Client: The target is a globin domain-containing protein from Rhodobacterales.

Target sequence: MLTIQQITLVRNNFRRLAPVRLDALQEVYKRFAAMAPEFDGQYHTSLNDRGRTLESIIELSLLSLDHPGALFATLHGLGREYANYGSWKDTYDLISELIIDVFAEHTGDDWTIEHAHAWRTVLHFIAKGMLEGAKSRAVA

Starting binder: MTREEAEAFLAELEEYLPPEQARKLRRLAELVFRFVTNDDDYEEAADQIIVMAGVDLKSPRVRELRRKFSRRRRR

A model of the two together, with the target as the first chain:
Amino acid sequence: MLTIQQITLVRNNFRRLAPVRLDALQEVYKRFAAMAPEFDGQYHTSLNDRGRTLESIIELSLLSLDHPGALFATLHGLGREYANYGSWKDTYDLISELIIDVFAEHTGDDWTIEHAHAWRTVLHFIAKGMLEGAKSRAVA
Amino acid sequence: MTREEAEAFLAELEEYLPPEQARKLRRLAELVFRFVTNDDDYEEAADQIIVMAGVDLKSPRVRELRRKFSRRRRR
Repeated sequence: MLTIQQITLVRNNFRRLAPVRLDALQEVYKRFAAMAPEFDGQYHTSLNDRGRTLESIIELSLLSLDHPGALFATLHGLGREYANYGSWKDTYDLISELIIDVFAEHTGDDWTIEHAHAWRTVLHFIAKGMLEGAKSRAVA
Repeated sequence: MTREEAEAFLAELEEYLPPEQARKLRRLAELVFRFVTNDDDYEEAADQIIVMAGVDLKSPRVRELRRKFSRRRRR
């Protein structure tokens, strides 16, 4: 469960990263493609579109952490319509750790272990909602 | 509820909210509605946006506005 301090920390870090975070999120997908090429052929969207999508999902989540039930329902709906269960199930940990790595690189010396812990908690919550939604579509 | 109807509903609700809450509602709508593609899902998405913005779904104002925008489809 996220504390108020963890929420404040990730919101502040995300805001600070605004000038570079789209580029950073595109870099996540570039690194992902290099590390897990077997998943690259399933996507027809551009790196720009994937980066913007991920940025939007993170932003809406950070805005809504005070209302986790409604946020989870929203993420579930997004996962049902947007995420591929098989690909997402096998890849979300790697993508999450890559996000943490690139955000740490761009934050520089101000980055702490507490940033990593807070971001991992947020990203896990996002992935869980998206996976549950994607899973519900796949069962049909 | 169509996307346009849901956007109009939330836009009108904004006018009754304090500025910070209205900005949050507007931004959440912008972000969430990019991903909704099924007309059947926009009303549920709007409800989730309202809750995420910290607004009571059961308030008289929300209920009144929902009825206003729902009337267009009861015919």

Consultant: Every structure and binding outcome here is a computed prediction rather than a measurement.

Client: The first candidate puts tryptophan in place of Leu31 and tyrosine in place of Arg34, in the binder's second helix. What happens?

Consultant: It is a large predicted loss. In the parent sequence, Leu31 rests against target Ser56, Glu59 and Leu60, and Arg34 hydrogen-bonds to that serine. The candidate cannot be placed reliably on the target, so crowding by the rings is only a guess.

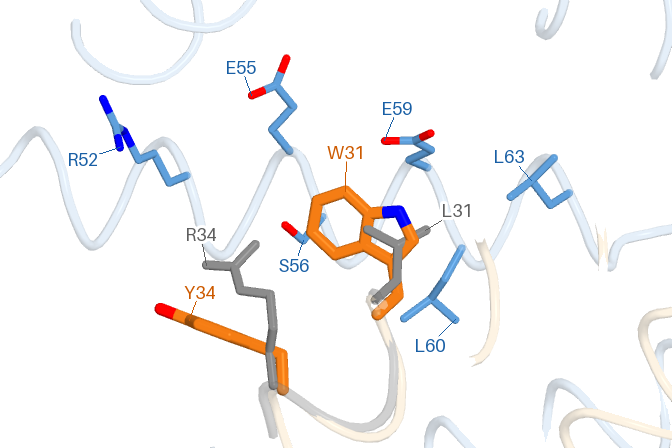
Tryptophan in place of Leu31 and tyrosine in place of Arg34, overlaid on the parent's pose, with old side chains gray, new ones orange and target residues, including Ser56, Glu59 and Leu60, blue. Dashes in these pictures mark polar contacts in a single prediction; a bond that most other predictions lack is treated as absent in the text.

Client: What about glycine in place of Arg27 in the second helix, with leucine in place of Val51 in the third?

Consultant: Computed binding goes down sharply. Glycine gives up Arg27's salt bridge to target Glu59 and its contact with Leu63, and may also loosen the helix. Leucine only grazes target Ala70, where valine sits snugly.

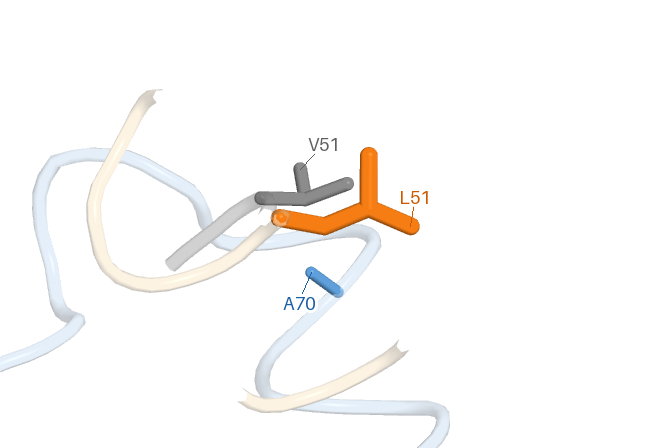
Leucine in place of Val51, beside target Ala70.

Client: And methionine in place of Phe35, ending the second helix, with asparagine in place of Gln48 in the third?

Consultant: That is a predicted gain, and it becomes the parent sequence. Methionine keeps the ring's contacts with target Ser56, Ile57, Leu78 and Tyr82, drops Thr53, and adds a backbone hydrogen bond to Tyr82. Binder Thr37 gains one to target Glu81, while the shorter Asn48 loses glutamine's hydrogen bond to target Thr74. Flexible methionine may let the backbone settle, but neither substitution appears alone.

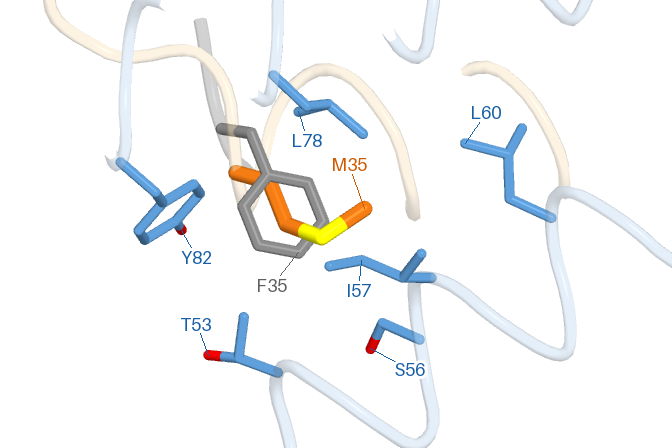
Methionine in place of Phe35, among target Ser56, Ile57, Leu78 and Tyr82.

Client: Next is threonine in place of Val51, with glutamine in place of Arg75 at the binder's tail.

Consultant: Predicted affinity is about the same, so the parent sequence stays. Threonine, shaped like valine, still meets target Ala70, though a backbone hydrogen bond to His67 goes. Neither tail residue engages the target steadily.

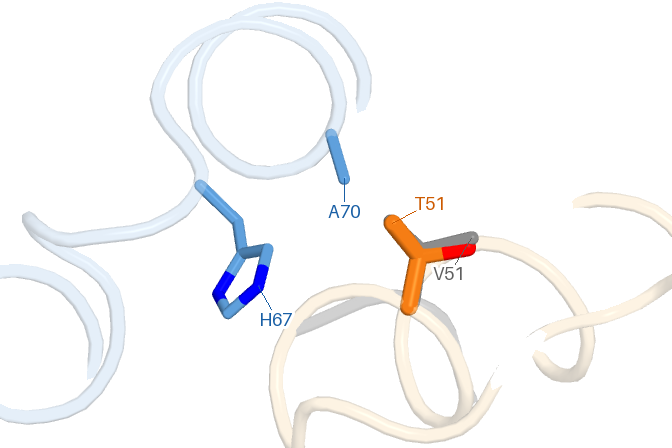
Threonine in place of Val51, near target His67 and Ala70.

Client: Suppose threonine in place of Val51 comes with phenylalanine in place of Val36, in the loop after the second helix?

Consultant: The candidate ranks about level and is set aside. Phenylalanine lies against target Gly77 and Leu78, where Val36 only brushes Leu78 and Glu81. Binder Thr37 loses its backbone hydrogen bond to that glutamate, perhaps offsetting the added contact.

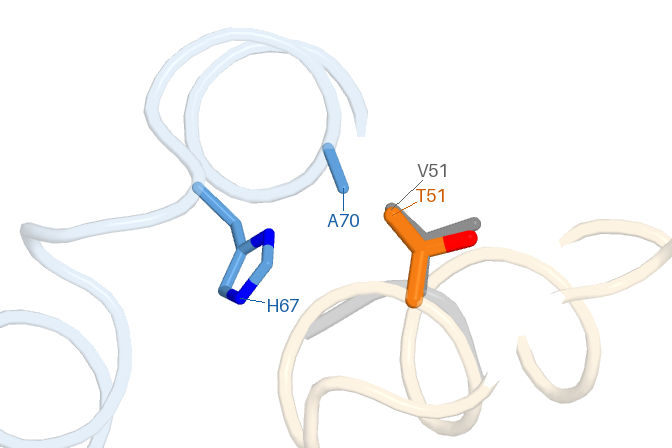
Threonine in place of Val51, with target His67 and Ala70.

Client: And phenylalanine in place of Val36, with valine in place of Arg63 in the fourth helix?

Consultant: Computed binding holds roughly steady, and neither is kept. The ring reaches target Leu78 without evident benefit, and binder position 63 makes no lasting target contact either way.

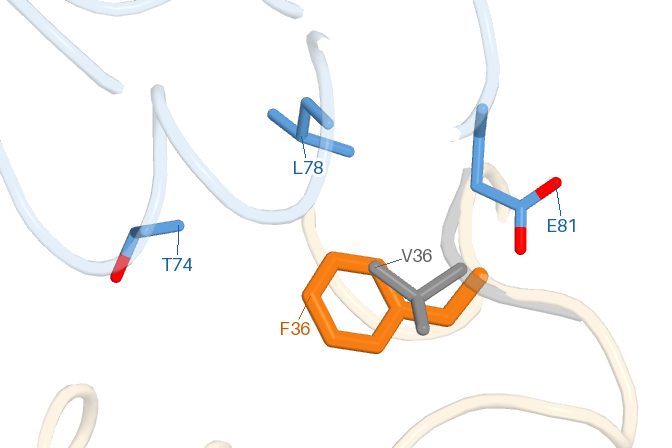
Phenylalanine in place of Val36, near target Thr74, Leu78 and Glu81.

Client: How about arginine in place of Lys24 and isoleucine in place of Val32, both in the second helix?

Consultant: There is little predicted change, so the parent sequence stands. Arginine keeps lysine's hydrogen bond to the backbone of target Leu63 and adds a salt bridge to Asp66. Isoleucine trades target Leu60 for Thr74. That leucine gains contact with binder Leu28 but loses Met52, so the exchanges may cancel.

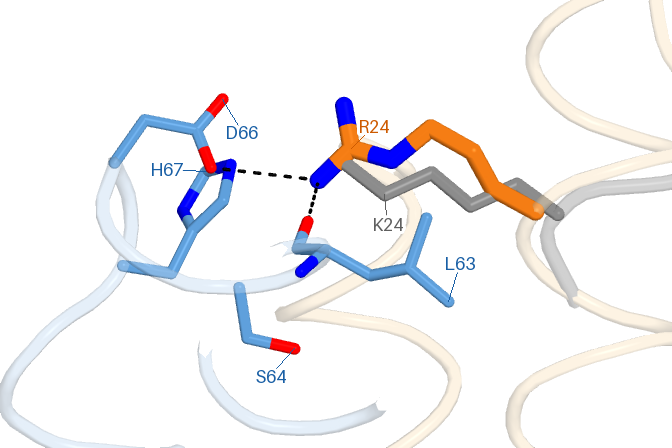
Arginine in place of Lys24, near target Leu63 and Asp66.

Client: In the same helix, what of phenylalanine in place of Leu28 and lysine in place of Leu31?

Consultant: Predicted affinity decreases greatly. Phenylalanine keeps target Leu63 and adds Leu60, and binder Asn38 gains a hydrogen bond to target Glu81. Lysine forms a salt bridge with target Glu59 but abandons leucine's contacts with Ser56 and Leu60. Plausibly, new polar bonds cannot repay the loss of a central hydrophobic side chain.

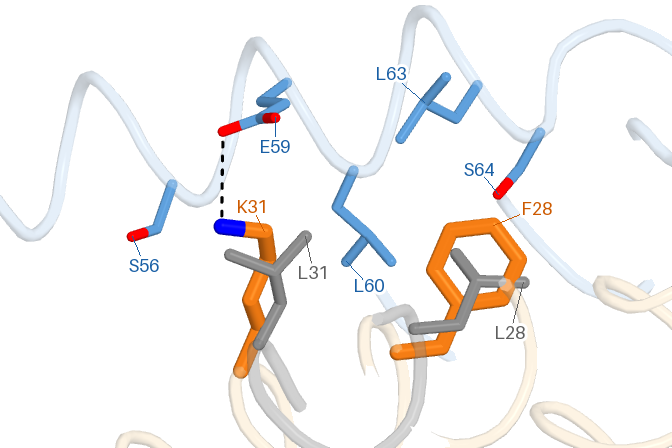
Phenylalanine in place of Leu28 and lysine in place of Leu31, by target Ser56, Glu59, Leu60 and Leu63.

Client: What about phenylalanine in place of Val36 with serine in place of its loop neighbor Thr37?

Consultant: This pair is predicted to boost binding, and both enter the parent sequence. Phenylalanine covers target Gly77 and Leu78, while serine keeps a hydrogen bond to Glu81, though not threonine's backbone one. Binder Leu28 now reaches target Leu60, binder Val32 reaches target Thr74, and binder Asp41 forms a salt bridge with target Arg80. Since earlier Phe36 candidates rank level, the gain may come from serine or from the combination.

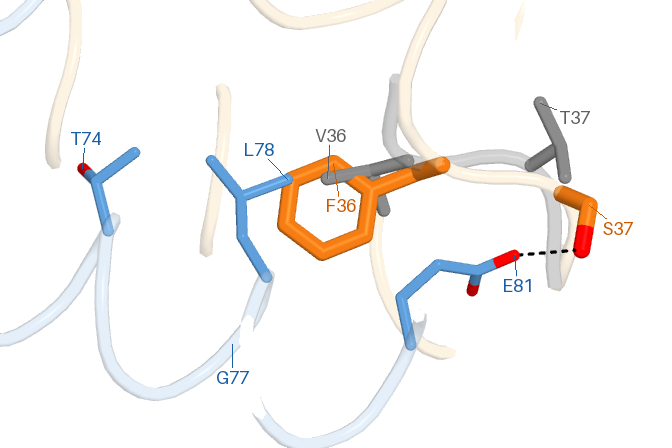
Phenylalanine in place of Val36 and serine in place of Thr37, by target Gly77, Leu78 and Glu81.

Client: Next comes leucine in place of Met35, with arginine in place of Asn38 in the loop.

Consultant: It ranks lower. Leucine retains methionine's partners and adds target Thr53, and arginine, like asparagine, merely skims target Glu81. However, binder Lys24, Leu28 and Val32 lose some packing, suggesting that the helix sits differently.

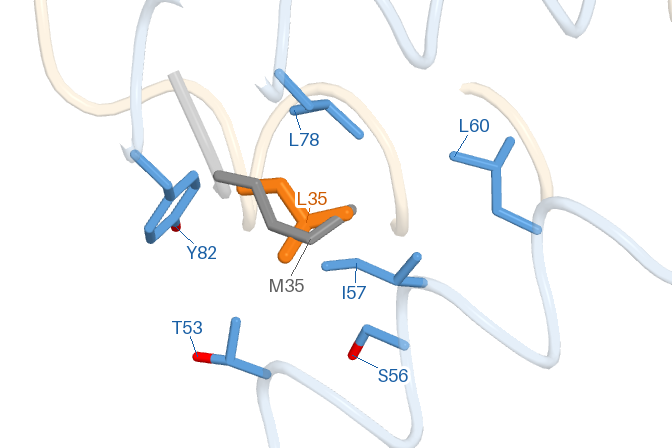
Leucine in place of Met35, among target Thr53, Ile57, Leu78 and Tyr82.

Client: And serine in place of Val32, with histidine in place of Phe36?

Consultant: Computed binding goes down. Serine loses target Thr74 and scarcely reaches Leu60; histidine loses Gly77 and only grazes Leu78. The salt bridges to target Asp66 and Arg80 also disappear. This largely nonpolar patch probably suits greasier side chains.

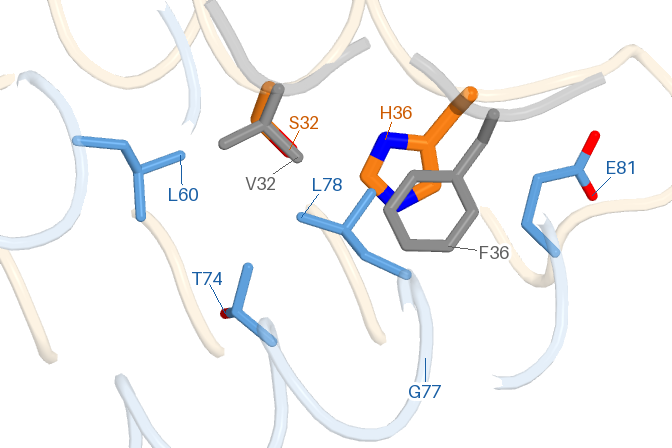
Serine in place of Val32 and histidine in place of Phe36, near target Leu60, Thr74 and Leu78.

Client: What of leucine in place of Arg34, with glutamine in place of Asp41 in the third helix?

Consultant: They are predicted to diminish binding. Leucine cannot make arginine's hydrogen bond to target Ser56. Glutamine removes a negative charge close to target Glu81, but also forfeits the salt bridge to Arg80. The lost bonds seem to outweigh any relief.

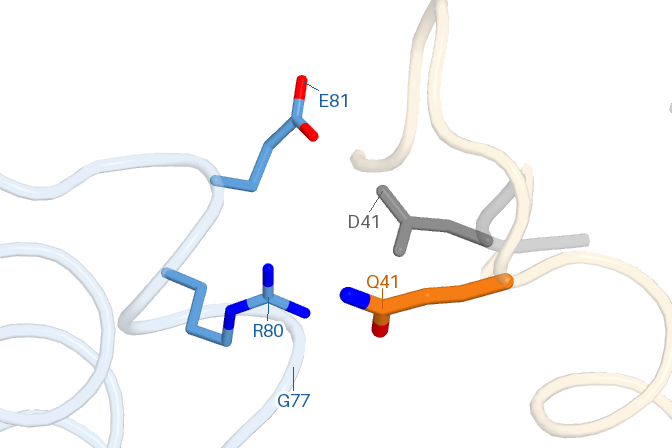
Glutamine in place of Asp41, near target Gly77, Arg80 and Glu81.

Client: How do tryptophan in place of Met35 and phenylalanine in place of Met52, in the third helix, fare?

Consultant: The candidate ranks far lower. Tryptophan swaps target Ile57 for Thr53. Phenylalanine still meets target Ser64, Ala70, Leu71 and Thr74, but loses Leu60 and leans on His67 without the backbone hydrogen bond. Binder Asn48 gains a hydrogen bond, yet Leu28 and Val32 lose packing and Lys24 loses its salt bridge. The rigid rings may wedge the surfaces apart.

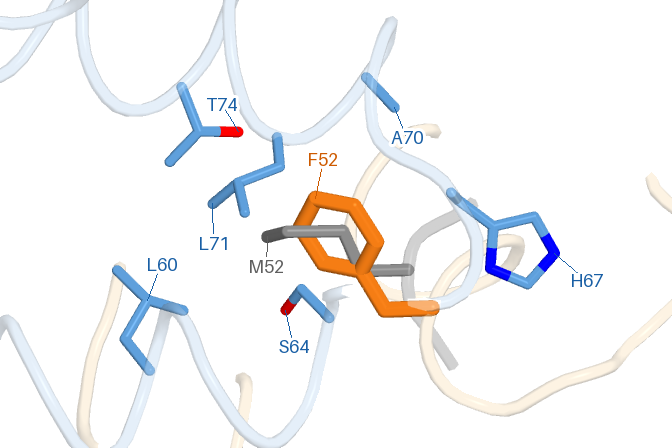
Phenylalanine in place of Met52, among target Leu60, Ser64, His67, Leu71 and Thr74.

Client: And asparagine in place of Phe36, with glutamate in place of Val51?

Consultant: That is a predicted loss. Glutamate preserves the contact with target Ala70, but small, polar asparagine lets go of Gly77 and Leu78. The contacts that binder Leu28, Val32 and Asp41 gain alongside Phe36 and Ser37 vanish too, hinting that the loop helps seat both helices.

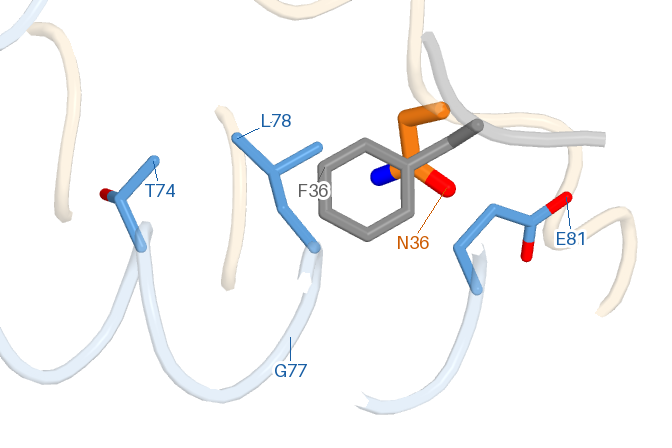
Asparagine in place of Phe36, near target Gly77 and Leu78.

Client: What about asparagine in place of Arg27, with phenylalanine in place of Met35?

Consultant: Predicted affinity decreases. Neutral asparagine loses the salt bridge to target Glu59. Phenylalanine regains target Thr53 but lacks the backbone hydrogen bond to Tyr82. Binder Ser37 also releases target Glu81, and binder Val32 and Met52 leave target Leu60. Either substitution could be responsible.

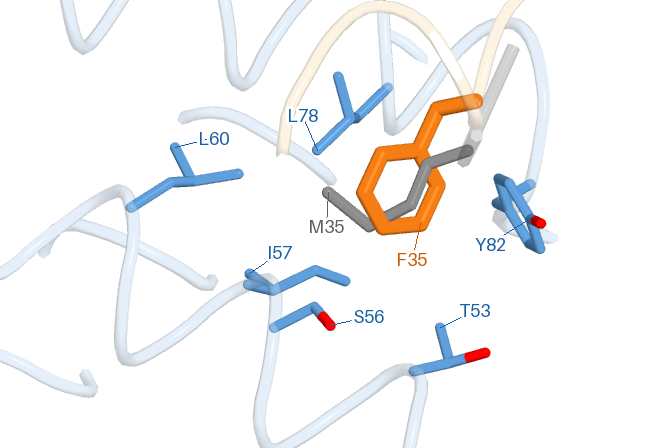
Phenylalanine in place of Met35, among target Thr53, Ile57, Leu78 and Tyr82.

Client: And lysine in place of Glu44, in the third helix, with threonine in place of Val51?

Consultant: Computed binding is essentially unchanged, and the parent sequence remains. Binder position 44 has no stable target partner with either charge. Threonine keeps target Ala70 and adds a backbone hydrogen bond to His67, to no apparent advantage.

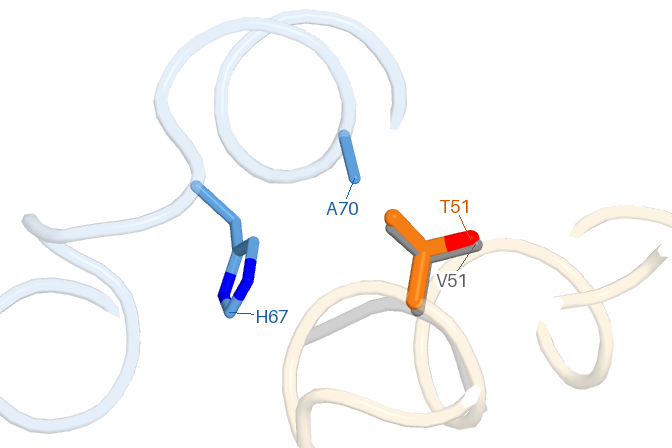
Threonine in place of Val51, beside target His67 and Ala70.

Client: Which design ranks highest overall?

Consultant: The one with methionine in place of Phe35, phenylalanine in place of Val36, serine in place of Thr37 and asparagine in place of Gln48. It is a large predicted gain over the start, with a confidently modeled interface.

Final binder: MTREEAEAFLAELEEYLPPEQARKLRRLAELVFRMFSNDDDYEEAADNIIVMAGVDLKSPRVRELRRKFSRRRRR

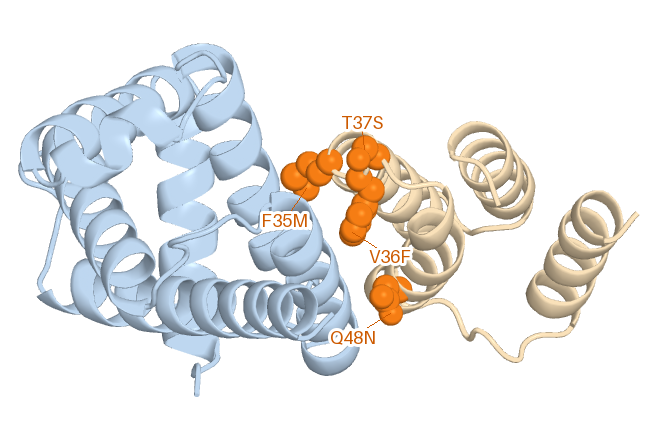
The final complex, with the target pale blue, the binder pale orange and side chains that differ from the start as orange spheres.

Client: So what does this target want from a binder?

Consultant: The predictions favor a hydrophobic center, though paired substitutions make each preference an inference. Binder Leu28, Leu31, Val32 and Met52 surround target Leu60. Flexible Met35 fits beside target Ile57 and Tyr82, and binder Phe36, accompanied by Ser37, covers target Gly77 and Leu78.

Around that center, they favor complementary polar groups: binder Lys24 and Arg27 facing target Asp66 and Glu59, binder Asp41 facing target Arg80, and hydrogen bonds from binder Arg34 and Ser37 to target Ser56 and Glu81. The binder appears to tolerate arginine at 24, isoleucine at 32 and threonine at 51.

They disfavor candidates with charge or great bulk at binder position 31, polar residues at 32 and 36, rings at both 35 and 52, or no arginine at 27 or 34.